# Substitutions in a minibinder against a bacterial DUF4259 protein

A tryptophan lies in the loop at the very start of this target, a bacterial DUF4259 domain-containing protein. Around it, the site takes in the N-terminal methionine and many acidic side chains.

Target sequence: MGAWNYGVFDDDTAYDALTDLKNSLDIIADMERYFDEVIQAEYIGYDEAHYALVSAAVIDSVINSFVYRCDEEDYFEWTSSQKCFDFSPLKQKAVTAIGAILSDNSELRELWEENEELYEAWKEDKLSMQKRLQQ

Starting 94-residue minibinder: SPARFRERLRREPGLSPEIRRLLEQLAREVEARGFKHLGEHFFDKLARAAADPGEDERAEKMIKREVKRVADDPVLHRLAEELQAAIERQRARQ

Backbone model:
């Protein structure tokens, strides 16, 4: 089972992305790279989409204090420790990357479109995160 | 496709016969329940992690999350627990 619900941390690949961010030597540079990979891609892969969405969700957690359901027990402690960084310069790239993931050339969106039950909830969840990051 | 994933799984060179069998069984039971192909990315990543000796901890974490998720399905839960135990045994031998 890759995804068990529509939230950012409801897919096993999201935890690969979270682990890589937690082990990052330069989290700002890594997040920017993950957003750029999505923004610049002709076709957005499943992994790249999750890395960008998790990066955006971490920024949303740090800047907006938005509460995510996440199975990593130390998630909120870890994101609190990241408040020493200024993620504000990344907000526009996060917004742009989310838009690209919701576009026509996205493997993740194509997969979610096949889930008639949850597709609209997934889309609205990502649009809500995008809106919070624009503020 | 599910059939193509199962064929690739059979040919993964670093995967033990025990773990390969359990992954095939778990993937079939997920497919039989109509779970969409979002599970293919999970199974592909888990198989690659379980085939790489340096990735056994990642494989354990992946399956541990799924054991919690399938607790309400006795067949999936049993298969996930068997797979978790097989990966733990493989890690212990290294």
């Amino acid at each position: 089972m890759g995804a068990w619900n529509y939230g950012v941390f409801d897919d096993d690949t999201a935890y690969d992305a979270l682990t890589d961010l937690k082990n990052s030597l330069d989290i700002i540079a890594d997040m920017e790279r993950y957003f750029d990979e999505v923004i610049q891609a002709e076709y957005i892969g499943y992994d790249e989409a999750h890395y960008a969405l998790v990066s955006a969700a971490v920024i949303d957690s740090v800047i907006n204090s938005f509460v995510y359901r996440c199975d990593e027990e130390d998630y909120f402690e870890w994101t609190s420790s990241q408040k020493c960084f200024d993620f504000s310069p990344l907000k526009q790239k996060a917004v742009t990357a989310i838009g690209a993931i919701l576009s026509d050339n996205s493997e993740l969106r194509e997969l979610w479109e096949e889930n008639e039950e949850l597709y609209e909830a997934w889309k609205e969840d990502k649009l809500s995160m995008q809106k919070r990051l624009q503020q | 496709s599910p059939a193509r994933f199962r064929e690739r799984l059979r040919r993964e060179p670093g995967l033990s016969p025990e773990i390969r069998r359990l992954l095939e069984q778990l993937a079939r039971e997920v497919e039989a329940r109509g779970f969409k192909h979002l599970g293919e990315h999970f199974f592909d990543k888990l198989a690659r992690a379980a085939a790489d000796p340096g990735e056994d901890e990642r494989a354990e974490k992946m399956i541990k999350r799924e054991v919690k998720r399938v607790a309400d399905d006795p067949v999936l839960h049993r298969l996930a627990e068997e797979l978790q135990a097989a990966i733990e045994r493989q890690r212990a031998r290294q």

Every structure and binding effect described here was computed, and none was measured. Each mutant was built on, and compared with, the best design so far, called the parent.

## 1. F35->Y and K45->L

The binder substitutions F35->Y and K45->L gave a large predicted loss. Loop residue F35 had only grazed target A3, whereas K45, in helix 3, had touched target T13 and formed a salt bridge with D47. The mutant could not be placed reliably, but losing a positive charge beside an acid was a plausible cause.

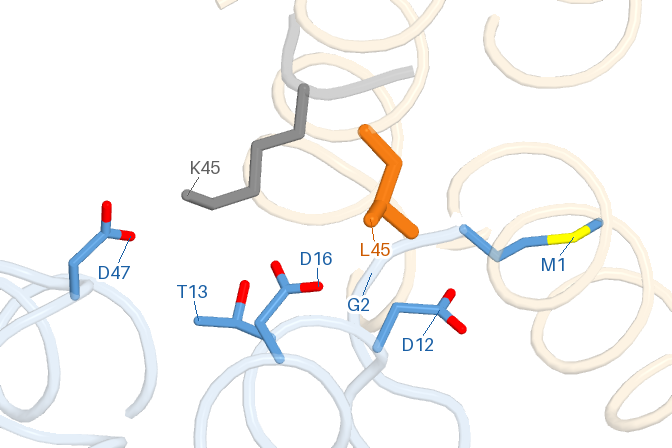
K45->L overlaid on the parent's pose near T13, D16 and D47, with the old side chain gray, the new one orange and target residues blue. Only one of the repeated predictions is pictured each time, with dashes for its possible hydrogen bonds; the description keeps to bonds found in a majority of the models.

## 2. H41->R and R69->H

With H41->R and R69->H, the predicted effect was positive. In helix 3, arginine kept the contact with target Y46 and turned a hydrogen bond to E107 into a salt bridge. In helix 4, histidine gave up a salt bridge with target D71 but hydrogen-bonded to both D71 and W4, while binder K68 took over the ion pair. Either substitution could have helped, and this mutant became the parent.

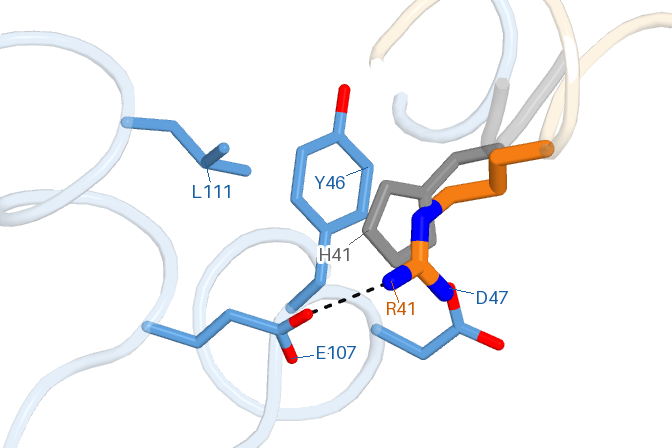
H41->R with target Y46, D47, E107 and L111.

## 3. R58->Q, R65->E and E66->D

Combining R58->Q, R65->E and E66->D in helix 4 was predicted to make binding far worse. The arginines had paired with target D16 and D12, respectively, and E66 already sat near the like-charged D12. No dependable pose emerged, but this face probably became too negative for its acidic partner.

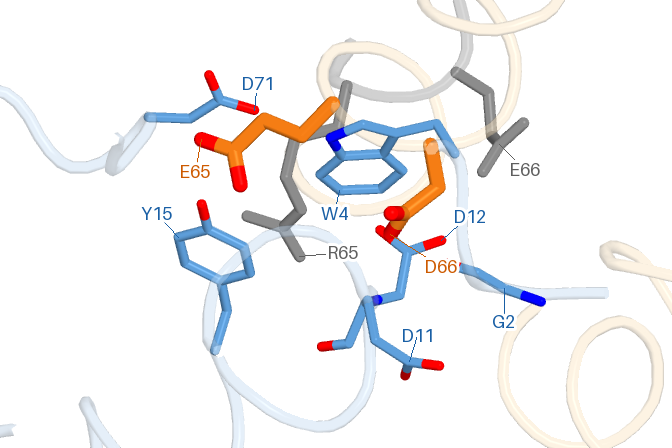
R65->E and E66->D overlaid on the parent's pose near target W4, D11, D12 and Y15.

## 4. G39->I and H69->W

G39->I with H69->W produced a large predicted loss. G39, in helix 3, had brushed target M1, and H69 had bonded to W4 and D71. Both replacements were bulkier and more hydrophobic, though without a trustworthy pose neither could be singled out.

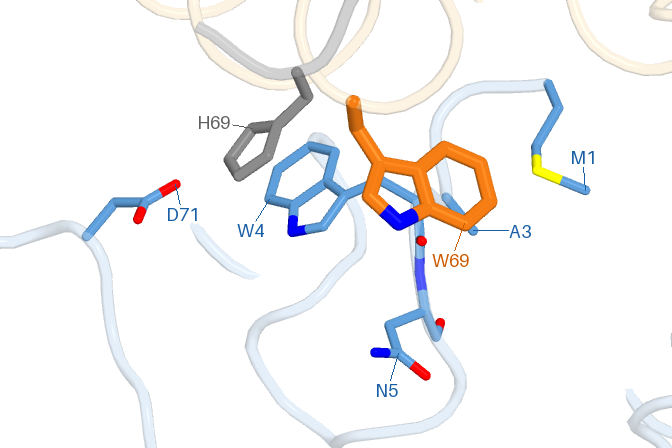
H69->W overlaid on the parent's pose near target M1, W4 and D71.

## 5. G39->Q and H69->N

The mutant carrying G39->Q and H69->N was predicted to bind worse. Amides can form hydrogen bonds, but asparagine lacks the ring that H69 had laid against target W4. The pose was uncertain, leaving that explanation tentative.

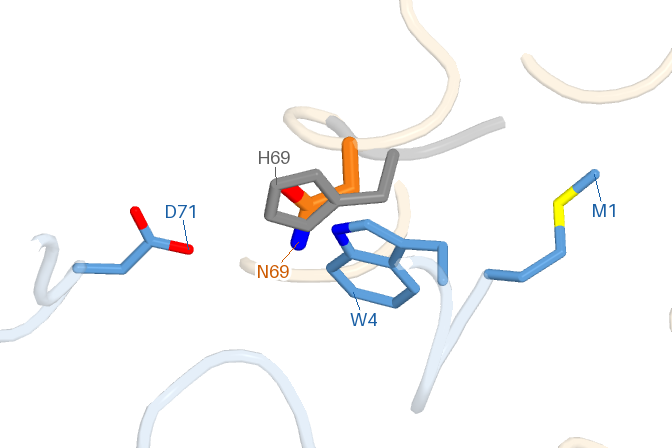
H69->N with target M1, W4 and D71.

## 6. L38->F, F42->W and K45->R

L38->F, F42->W and K45->R, all in helix 3, had a negative predicted effect. L38 had rested against target M1 and shared a backbone hydrogen bond with it, but phenylalanine made no lasting contact. W42 added a hydrogen bond to target D12, and R45 paired with D16 in place of D47. Those contacts may not have offset the looser hold on M1.

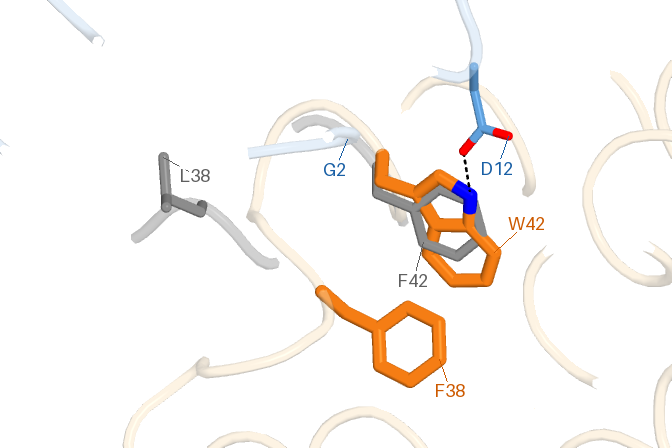
L38->F and F42->W near target G2 and D12, with the parent overlaid on the new pose.

## 7. K61->D and R65->Y

K61->D and R65->Y left predicted binding about the same. R65 had paired with target D12 and touched W4 and Y15. In the mutant, Y65 met N115 and the E114 backbone, while previously uninvolved position 61 put an acid near target E117. Because the binder sat differently, the tie said little about R65 in its original setting. The parent was retained.

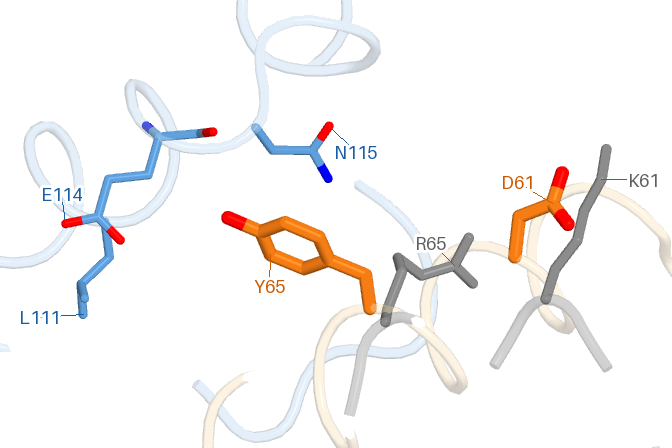
R65->Y and K61->D near target L111, E114 and N115, with the parent overlaid on the new pose.

## 8. G39->Y and K68->Y

A predicted loss followed G39->Y and K68->Y. Y39 reached target G2, but Y68, in helix 4, only skimmed D71, with which lysine had formed a salt bridge. Losing that ion pair may have outweighed the added contact.

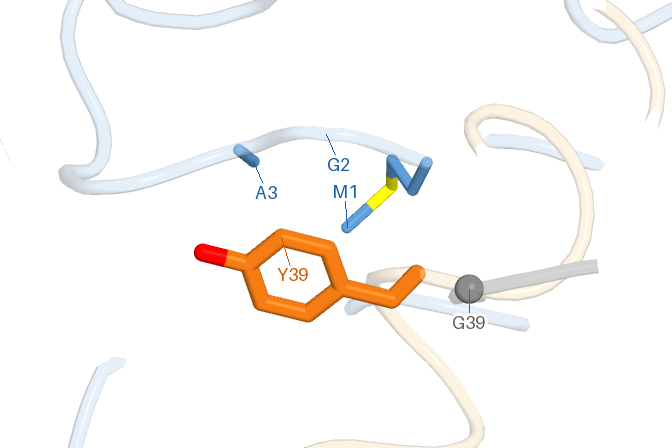
G39->Y with target M1, G2 and A3.

## 9. L38->K and G39->D

L38->K and G39->D yielded a predicted gain. K38 exchanged leucine's contacts with target M1 for a hydrogen bond to the A3 backbone. D39 hydrogen-bonded to the M1 backbone, which glycine had hardly reached, and binder F43 came against M1. Together, the polar side chains seemed to secure the target's N-terminal loop through its main chain. Both were carried forward.

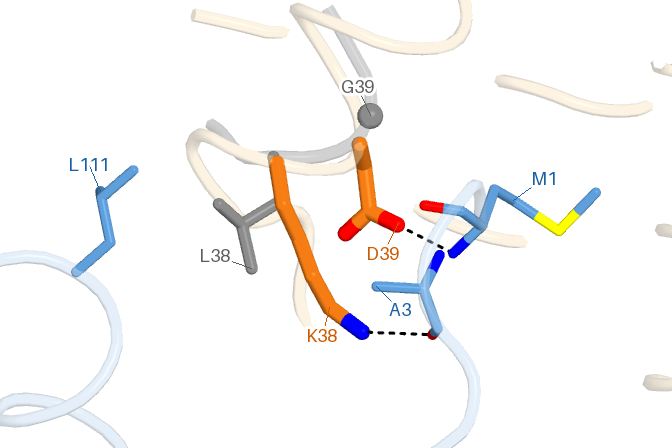
L38->K and G39->D with target M1, A3 and L111.

## 10. K38->E and H69->N

The predicted effect of K38->E with H69->N was negative. E38 still touched target A3 but lost the backbone hydrogen bond, and it added negative charge to face an acidic site. N69 stayed against target W4 without histidine's bonds to W4 and D71. Either loss could have mattered.

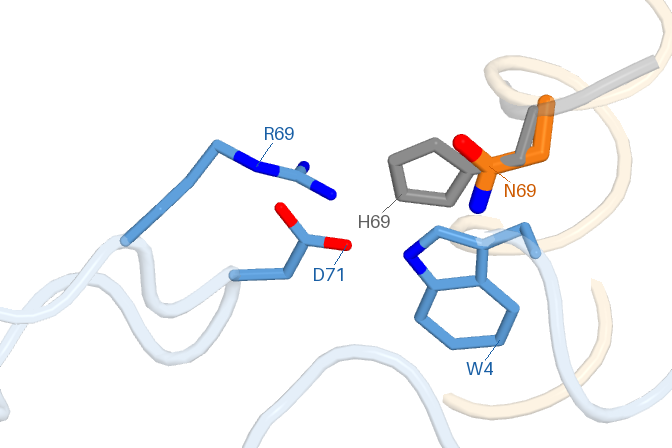
Binder H69->N with the target's W4, R69 and D71.

## 11. L26->W and K45->H

The L26->W, K45->H mutant was predicted to bind much worse. L26, in helix 2, had contacted target M1, and K45 had engaged T13 and D47. Neither replacement kept a stable contact. The binder shifted, and its V30 and F42 also left M1, suggesting that the methionine's hydrophobic seat had been disrupted.

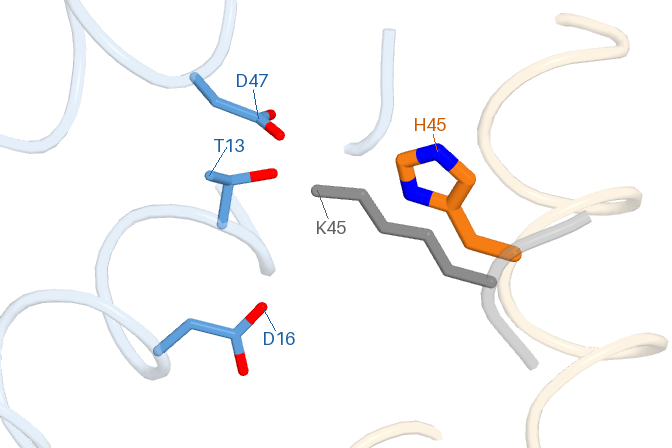
K45->H with target T13, D16 and D47.

## 12. R6->L and E66->R

R6->L and E66->R brought a predicted loss. Position 6, in helix 1, stayed out of contact. R66 replaced an unfavorable approach to target D12 with a salt bridge, yet binder F42, F43 and R65 lost contacts with G2, M1 and W4, respectively. The long arginine may have disturbed its neighbors, so an attractive charge pair was not enough.

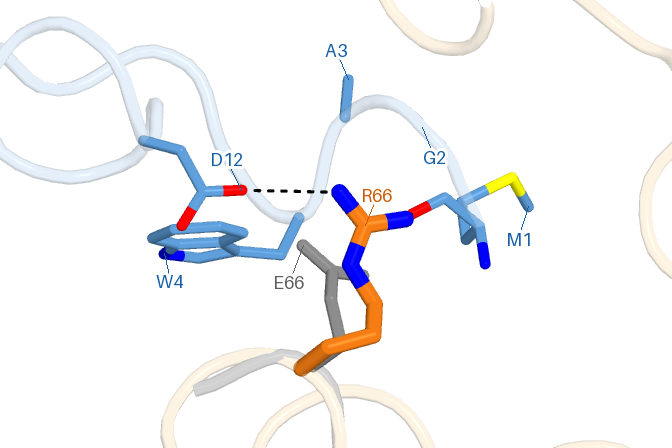
E66->R with target M1, G2, A3, W4 and D12.

## 13. R48->G, E66->A and E81->L

With R48->G, E66->A and E81->L, the binder was predicted to bind better. Positions 48 (helix 3) and 81 (helix 5) made no lasting target contact before or after. A66 gave up a hydrogen bond to the target's G2 backbone but removed the acid beside D12 without adding bulk. Binder K38 also gained target Y46 and W112, and R41 paired with D47. Relief of repulsion was a reasonable explanation, though never isolated, and all three substitutions were kept.

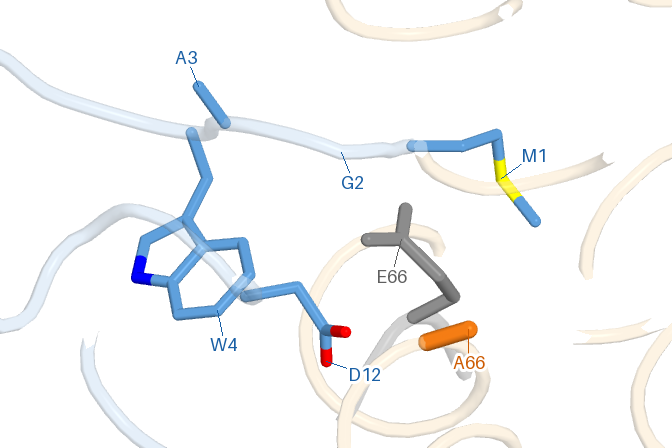
E66->A with target M1, G2, A3, W4 and D12.

## 14. R41->V and K68->Q

R41->V and K68->Q caused a large predicted loss. Valine still touched target Y46 but could not pair with D47, and glutamine kept only a faint contact with D71. Binder K45 also lost its hydrogen bond to T13. Removing positive charge from both helices was probably costly.

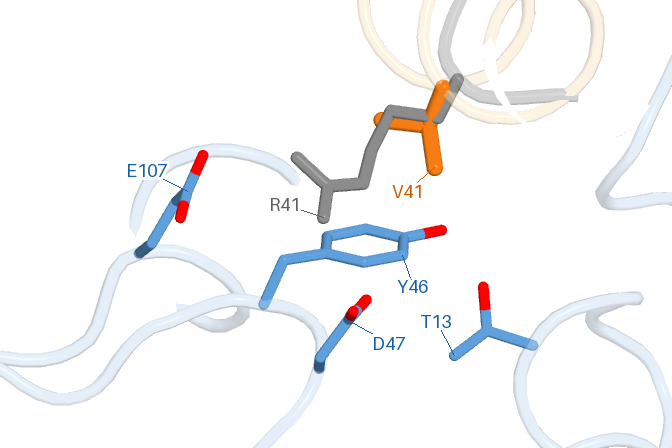
R41->V with target T13, Y46, D47 and E107.

## 15. D39->N and H69->R

For D39->N with H69->R, the predicted effect was negative. N39 still bonded to the target's N-terminal backbone. Arginine traded histidine's hydrogen bonds for salt bridges with target D10 and D71, but approached the target's own R69. The binder shifted, and its L26 and V30 left M1, which may have outweighed the new pairs.

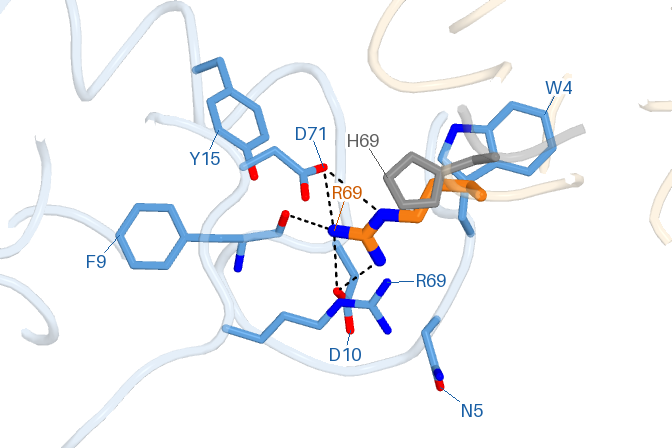
Binder H69->R with the target's W4, D10, R69 and D71.

## 16. R41->M and V70->Y

R41->M and V70->Y were predicted to weaken binding greatly. Methionine removed the charge that had paired with target D47, and tyrosine added bulk where V70, in helix 4, had touched M1. With no credible pose, their effects could not be separated.

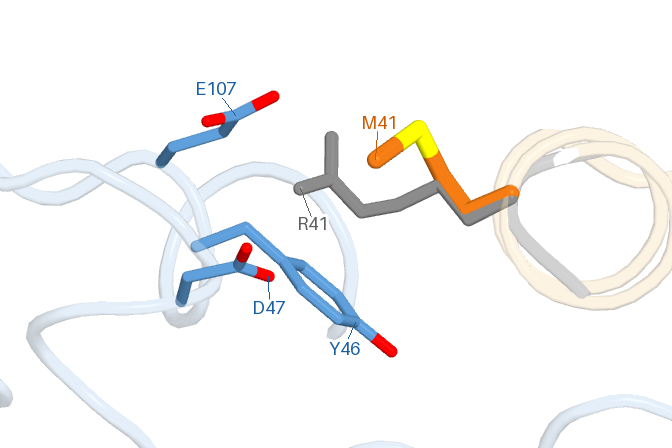
R41->M overlaid on the parent's pose near target Y46, D47 and E107.

## What the target wants

Mutant 13 was the best overall, with a confidently modelled interface and a large predicted gain over the start. It carried L38->K, G39->D, H41->R, R48->G, E66->A, R69->H and E81->L.

Final sequence: SPARFRERLRREPGLSPEIRRLLEQLAREVEARGFKHKDERFFDKLAGAAADPGEDERAEKMIKRAVKHVADDPVLHRLALELQAAIERQRARQ

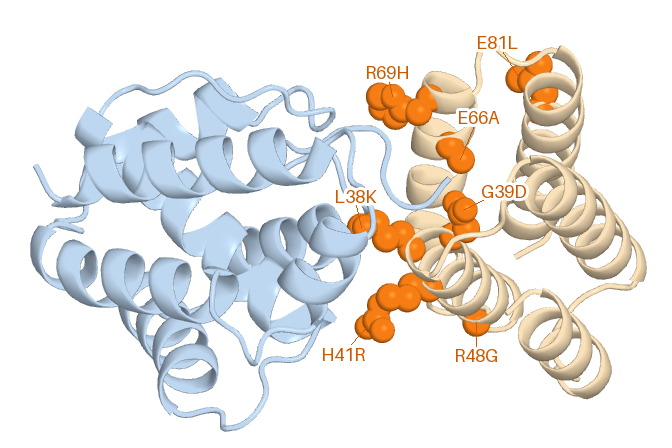
The final complex, with the target pale blue, the binder pale orange and side chains that differ from the start as orange spheres.

The predictions favored positive side chains facing the target's acids: binder R41 at D47, K45 at D16 and D47, R58 at D16, R65 at D12 and K68 at D71. They also favored a hydrophobic seat for target M1, formed by binder L26, V30, F42, F43 and V70.

Around that seat, the preferred binder residues were K38 against target A3, Y46 and W112, D39 bonded to the M1 backbone, a small neutral residue at 66, and H69 bonded to W4 and D71.

The predictions generally disfavored removing those positive charges, placing acids near target D12, or putting larger aromatic residues around M1, even when new contacts appeared. Because substitutions always came in groups, each single-position preference remains an inference.